Interviewer: The target is a DUF1810 domain-containing protein from Weissella: MDEALANDIKRFILAQDEANSFQTAVDELTAGKKDSHWMWWVFPQLRALGTSERAVYYGLADVDEARAYLANDTLQERLLKVTNIVLGLTTTDIEAVFGDVDARKLQAAWTLFEAVATDKTPFATGLDRYFDGERHSATLAEI

The starting binder is a nanobody: DVQLVESGGGLVQPGGSLRLSCAASESINDDTINAWYRQGPGEQRELVAVIIGGTIKDYADSVKGRFTISRDNAKNMVYLLMSNLRPEDTAVYYCNRFSGGPWGQGTQVTVSS

Predicted starting complex, target first:
Amino acid sequence: MDEALANDIKRFILAQDEANSFQTAVDELTAGKKDSHWMWWVFPQLRALGTSERAVYYGLADVDEARAYLANDTLQERLLKVTNIVLGLTTTDIEAVFGDVDARKLQAAWTLFEAVATDKTPFATGLDRYFDGERHSATLAEI
Amino acid sequence: DVQLVESGGGLVQPGGSLRLSCAASESINDDTINAWYRQGPGEQRELVAVIIGGTIKDYADSVKGRFTISRDNAKNMVYLLMSNLRPEDTAVYYCNRFSGGPWGQGTQVTVSS
């Protein structure tokens, strides 16, 4: 609808900083279990895939916004940090860590960022380790 | 059907303050994104403030530091506190869910000496 705030890349930083939400994500993933509601702004997906108000607001509009996300030093650093934490887990049962729904959001996010990143390696490794190399087909259809 | 009704507008001098209210017919909860929009004379409707999850608040650059959005889930009310008002804030103000829906009548704010 109106795109001003919903197309400002800073909305992710604002959400991640509110009430230490990003640090909460770090702590939970380090412990091997997601318990709080931070998925939308820590592992964002394309807007076209979401139906809830949060999924639309924190949805990345297109591949250009995904590139802008990675071009932001803070967001890139944070995305790589949480990705590396997940890659360091001893389990390969990603649904036990994220739950069924959010595991699919993780697959979608890693598929998207693999497609736009200069260094694809962390995302490709995650997709190989936790999703048998399967990319998220709905994400591929939209890019 | 969610019905949002705006009130609290009026005529105010530059530098003044107003508090707009938005009454919902259905419960507002932490999954709801509420928004205030405005439409000035001859302008397109623009998003001026959002509240996400009861705590995350964001504002258009033109109103940052002057406007505050808040929400009372128990009363099903959304508010916009406007301070240090300027003539360019003159508009009809609307509340809605971020995902949209039918627009209400809005509430007129006129900032004029």

How does it sit?

Designer: Numbering sequentially along each chain, not by an antibody scheme, CDR1 lies against target Glu53, Arg54 and Tyr57. CDR2 covers a patch including target Leu5, Leu14 and Trp41. In CDR3, Arg97 forms a salt bridge with target Glu53, and Phe98 rests nearby. These structures and all binding effects, however believable, are computed rather than measured.

Interviewer: What do the binder mutations Tyr59Leu and Phe98Met do?

Designer: Tyr59 grazes target Leu5, while Phe98 lies against target Ala6, Val56 and Tyr57. The pair brings a large predicted loss. No reliable pose emerges, and either lost ring could be responsible.

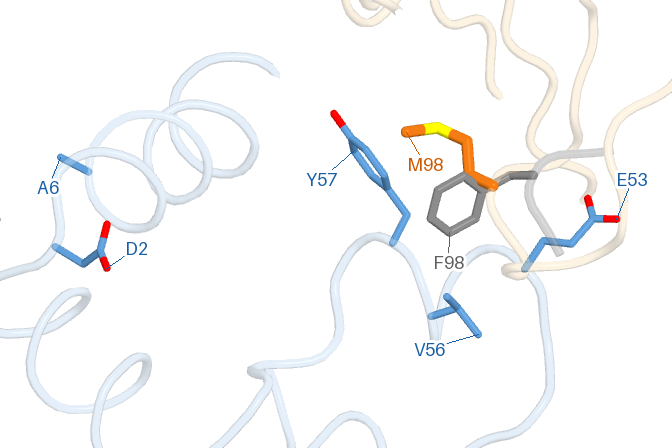
Phe98Met beside target Asp2, Ala6, Glu53, Val56 and Tyr57, with the old side chain gray, the new orange and the target's residues blue. Here and below, any dashes link polar atoms that lie close in one sampled model; some don't hold up in repeat predictions, and the text doesn't count them.

Interviewer: How about Ile33Asn with Lys57Trp?

Designer: Ile33 contacts target Glu53, Arg54 and Tyr57; Lys57 brushes target Leu14. Predicted affinity falls sharply. The placement is uncertain, but polar asparagine may replace isoleucine's packing poorly.

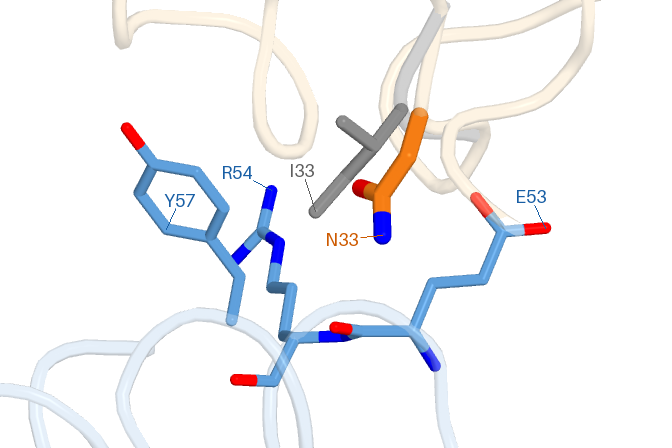
Ile33Asn overlaid on the earlier pose, near target Glu53, Arg54 and Tyr57.

Interviewer: And Ile52Val with Ser99Arg?

Designer: Ile52 touches target Tyr57, and Ser99 target Glu53. This is a predicted gain, so both carry forward. Val52 just reaches target Tyr58. Arg99 meets target Val56 and forms a salt bridge with target Glu3, which may outweigh repulsion from nearby target Arg47, though neither mutation is tested alone.

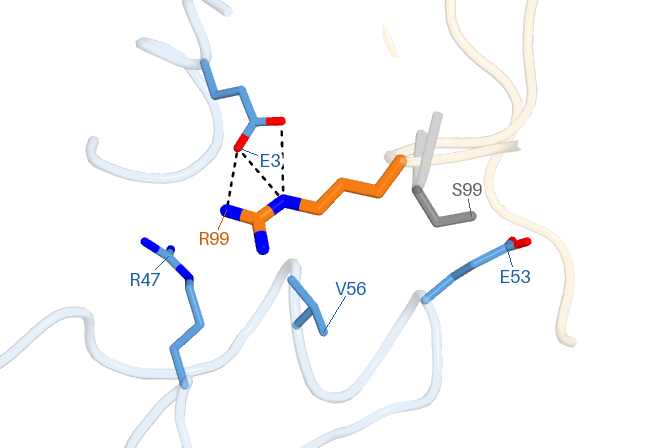
Ser99Arg with target Glu3, Arg47, Glu53 and Val56.

Interviewer: From there, what about Asp31Ser and Phe98Ser?

Designer: Asp31 now pairs with target Arg54, and Phe98 covers target Glu3, Ala6, Val56 and Tyr57. The variant is far inferior by the score. It has no dependable pose, plausibly because small, neutral serines replace neither charge nor ring.

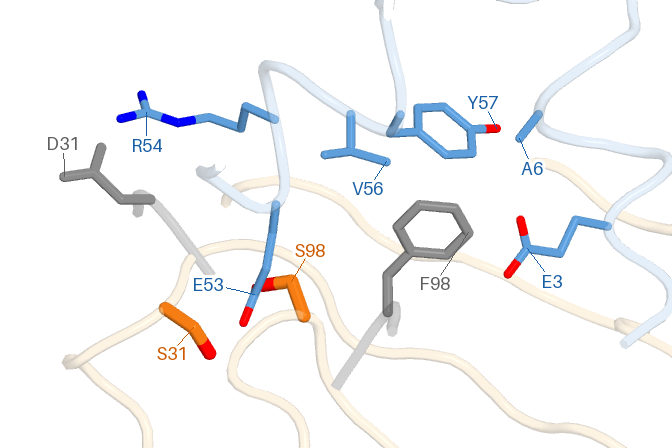
Phe98Ser and Asp31Ser overlaid on the earlier pose, near target Glu3, Ala6, Arg54, Val56 and Tyr57.

Interviewer: What happens with Thr55Leu and Ile56Asn?

Designer: Both original residues touch target Glu18, and Ile56 also meets target Ala15. Predicted affinity falls steeply. Both replacements keep the glutamate contact, but the alanine contact disappears, suggesting lost hydrophobic packing.

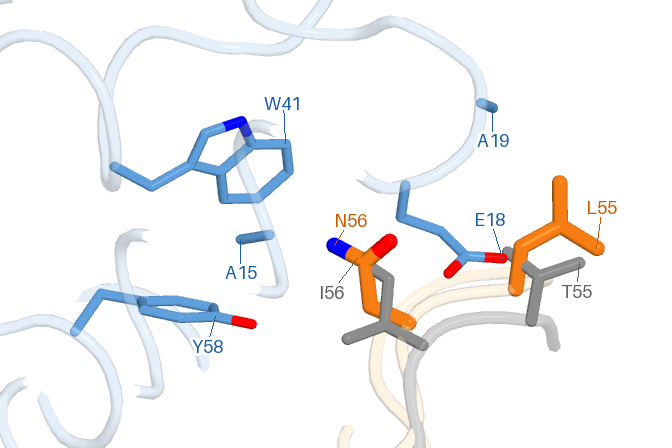
Ile56Asn and Thr55Leu with target Ala15, Glu18 and Trp41.

Interviewer: And Ile56Asn alone?

Designer: It removes the same isoleucine from target Ala15 and Glu18, and again the predicted loss is large. The pose becomes uncertain. This mutation is damaging by itself, probably because the site prefers hydrocarbon to an amide.

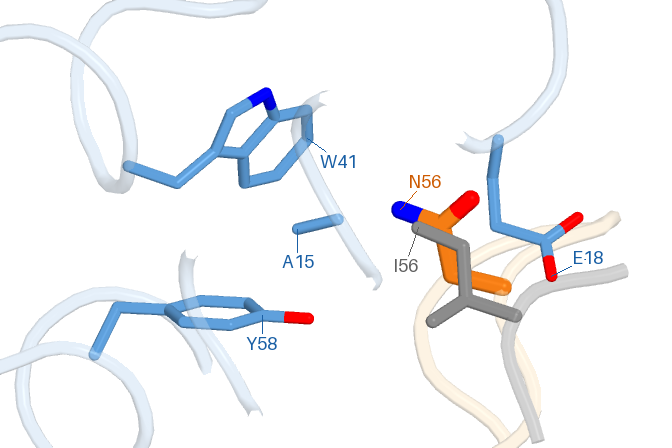
Ile56Asn with target Ala15, Glu18, Trp41 and Tyr58.

Interviewer: What of Ile56Pro with Arg99Tyr?

Designer: Ile56 has those same neighbors, while Arg99 pairs with target Glu3. By the score, this is far inferior to the best design so far. No clear placement results; proline may distort CDR2, and tyrosine cannot form a salt bridge.

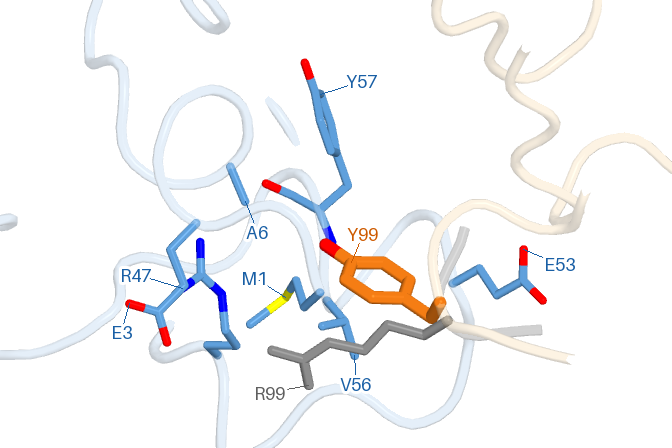
Arg99Tyr with target Glu3, Arg47, Glu53 and Val56.

Interviewer: How does Ile33Val fare?

Designer: Ile33 sits against target Glu53, Arg54 and Tyr57, its backbone hydrogen-bonded to that glutamate. Predicted affinity rises, and valine stays. It preserves all those interactions, while binder Arg99 leaves target Val56. The contacts don't explain the gain; perhaps the smaller branched side chain fits more easily.

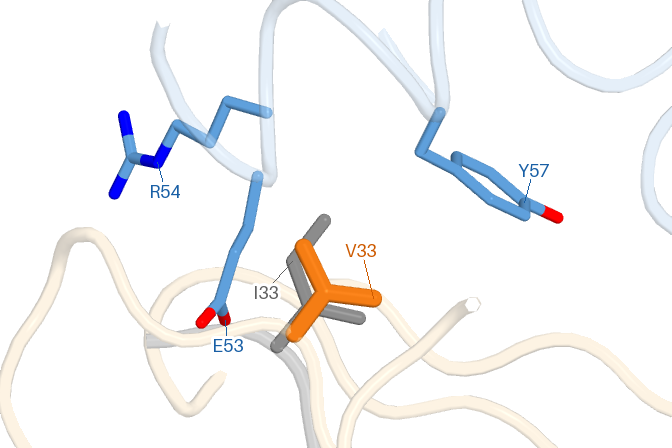
Ile33Val with target Glu53, Arg54 and Tyr57.

Interviewer: The next round combines Asp30Asn and Val52Leu. What follows?

Designer: Asp30's backbone hydrogen-bonds to target Arg54, and Val52 now nestles among target Arg54, Tyr57 and Tyr58. A large predicted loss follows. Asn30 keeps the bond, but binder Leu52 and Val33 both lose target Tyr57, which instead hydrogen-bonds to binder Asp58. Binder Asp61 also approaches the like-charged target Asp8. The longer leucine may be shifting the interface.

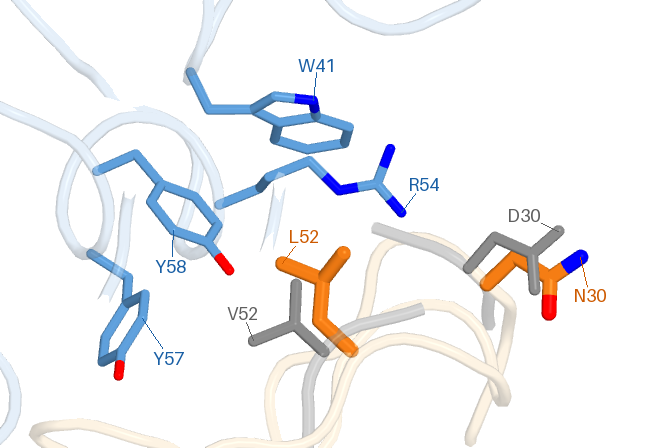
Val52Leu and Asp30Asn with target Trp41, Arg54, Tyr57 and Tyr58.

Interviewer: What about Thr32Asn with Phe98Tyr?

Designer: Thr32 skims target Glu53; Phe98 rests on target Glu3, Ala6, Val56 and Tyr57. The result is superior by the score and becomes the best design so far. Asn32 hydrogen-bonds to target Glu53, and Tyr98 retains the ring's contacts while hydrogen-bonding to target Glu3. Both donors suit acidic partners, so either could contribute, even as binder Val52 loses target Tyr57.

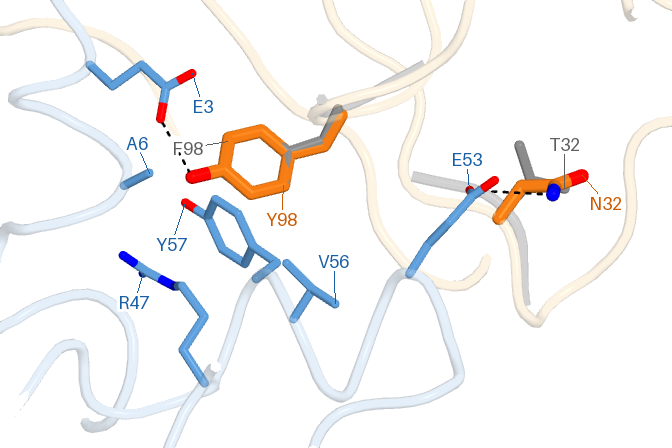
Phe98Tyr and Thr32Asn with target Glu3, Ala6, Glu53, Val56 and Tyr57.

Interviewer: And Thr55Ser plus Asp58Arg?

Designer: Thr55 hardly reaches target Glu18, whereas Asp58 lies against target Leu5 and Leu14. Predicted affinity falls a long way. The pose is unresolved, though arginine may be too bulky beside those leucines.

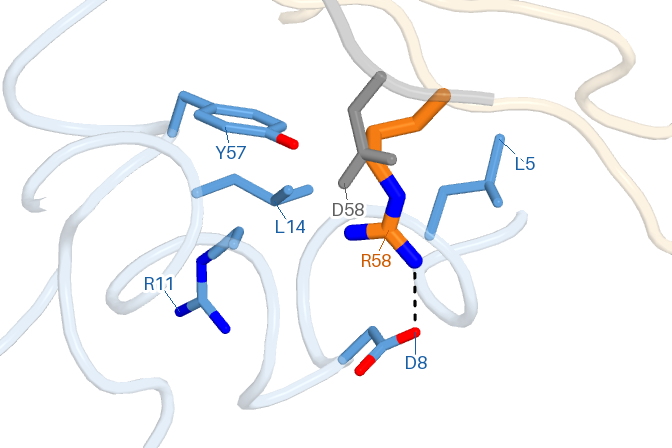
Asp58Arg with target Leu5, Asp8, Arg11, Leu14 and Tyr57.

Interviewer: What do Val50Thr and Arg99Gln change?

Designer: Val50 contacts target Leu5 and Tyr57, and Arg99 still pairs with target Glu3. The predicted loss is large. Thr50 keeps its neighbors and hydrogen-bonds to target Tyr57, which binder Val52 touches again, while Gln99 hydrogen-bonds to target Glu3. These additions may not repay losing a salt bridge and placing a hydroxyl in nonpolar surroundings.

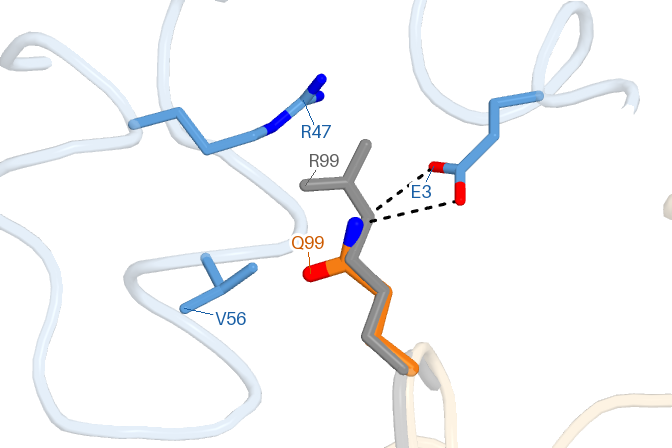
Arg99Gln with target Glu3, Arg47 and Val56.

Interviewer: How about Val33Asn and Ile56Met?

Designer: Val33 meets target Glu53, Arg54 and Tyr57; Ile56 now spans target Leu14, Ala15, Glu18 and Trp41. This design is far inferior by the score. Asn33 retains only target Glu53, with an added hydrogen bond, and Met56 swings to target Tyr57. Binder Asp30 loses its bond to target Arg54, and framework Tyr37 and Arg45 leave target Met1. Branched nonpolar residues probably seat both loops better.

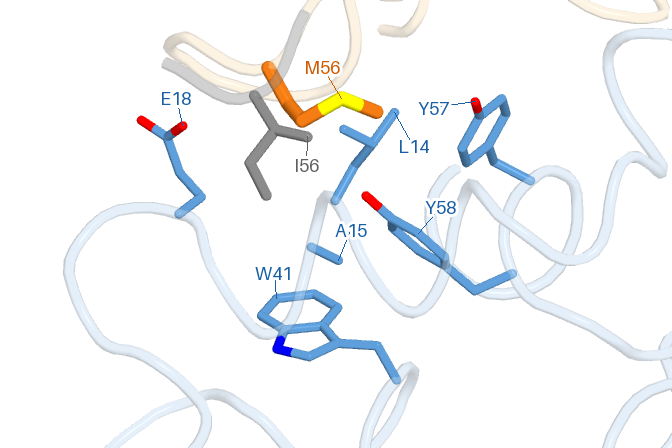
Ile56Met with target Leu14, Ala15, Glu18, Trp41 and Tyr57.

Interviewer: And Gly53Trp with Tyr59Phe?

Designer: Gly53 lightly touches target Arg54, as Tyr59 does target Leu5. Predicted affinity falls. Yet Trp53 reaches target His37, Trp40, Trp41 and Arg54, binder Asp31 gains a salt bridge to that arginine, and Phe59 keeps its faint contact. The contacts leave this unexplained; the loop may need glycine's flexibility.

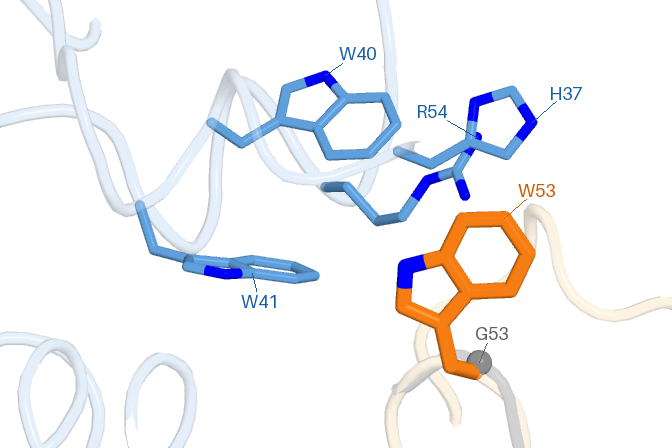
Gly53Trp with target His37, Trp40, Trp41 and Arg54.

Interviewer: What does Tyr98Ile do?

Designer: Tyr98 hydrogen-bonds to target Glu3 and covers target Ala6, Val56 and Tyr57. Replacing it gives a large predicted loss. Ile98 reaches only target Glu53 and Tyr57, binder Asn32 loses its hydrogen bond, and framework Tyr37 and Arg45 release target Met1. The ring appears to steady the wider interface.

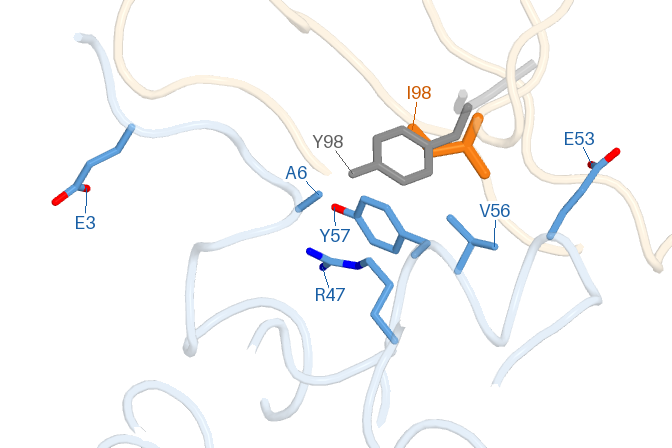
Tyr98Ile with target Glu3, Ala6, Glu53, Val56 and Tyr57.

Interviewer: And Val50Pro with Tyr59Asn?

Designer: Val50 leans on target Leu5 and Tyr57, and Tyr59 grazes that leucine. Predicted affinity falls markedly, with no trustworthy pose. Proline may disrupt the binder's strand, although its effect cannot be separated from asparagine's.

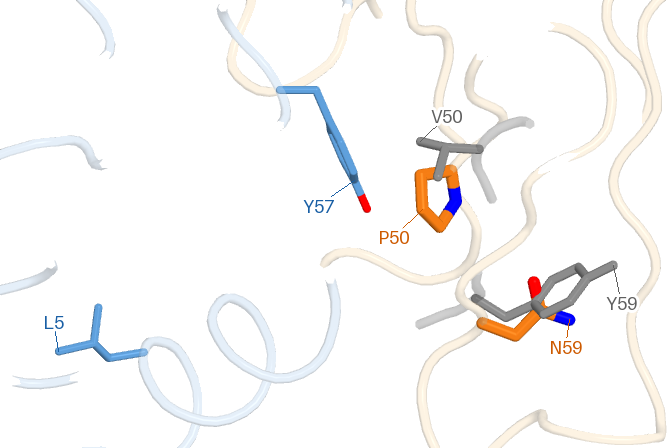
Val50Pro and Tyr59Asn with target Leu5 and Tyr57.

Interviewer: Which design is best overall?

Designer: The one carrying Thr32Asn, Ile33Val, Ile52Val, Phe98Tyr and Ser99Arg. It is far superior to the start by the score, with a confidently predicted interface: DVQLVESGGGLVQPGGSLRLSCAASESINDDNVNAWYRQGPGEQRELVAVIVGGTIKDYADSVKGRFTISRDNAKNMVYLLMSNLRPEDTAVYYCNRYRGGPWGQGTQVTVSS

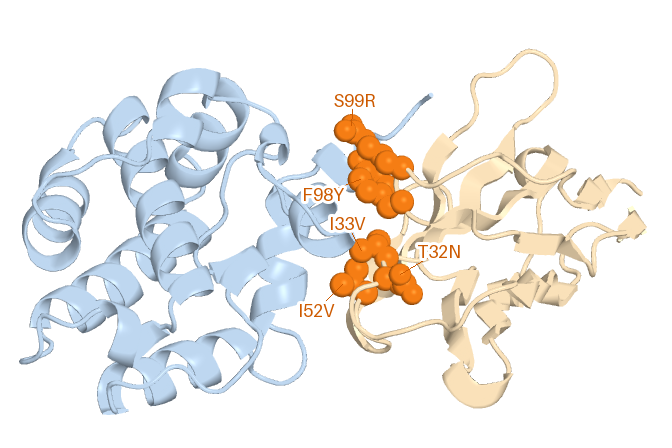
The final complex, with the target pale blue, the binder pale orange and mutated side chains as orange spheres.

Interviewer: So what does this target want from a binder?

Designer: The predictions favor an aromatic ring at binder position 98, over target Ala6, Val56 and Tyr57, with tyrosine also bonding to target Glu3. They favor branched nonpolar side chains against the helices: binder Val33, Val50 and Val52 around target Leu5, Arg54, Tyr57 and Tyr58, and binder Ile56 by target Leu14, Ala15 and Trp41.

The acidic sites take donors and positive charges: binder Asn32 and Arg97 for target Glu53, and binder Arg99 for target Glu3. Framework Arg45 and Leu47 add backbone hydrogen bonds to target Asp2.

The clearest things to avoid are asparagine at binder position 56 and losing the ring at 98. Paired mutations also caution against polar residues at 33 and 50, extra bulk at 52, 53 and 58, and proline in CDR2.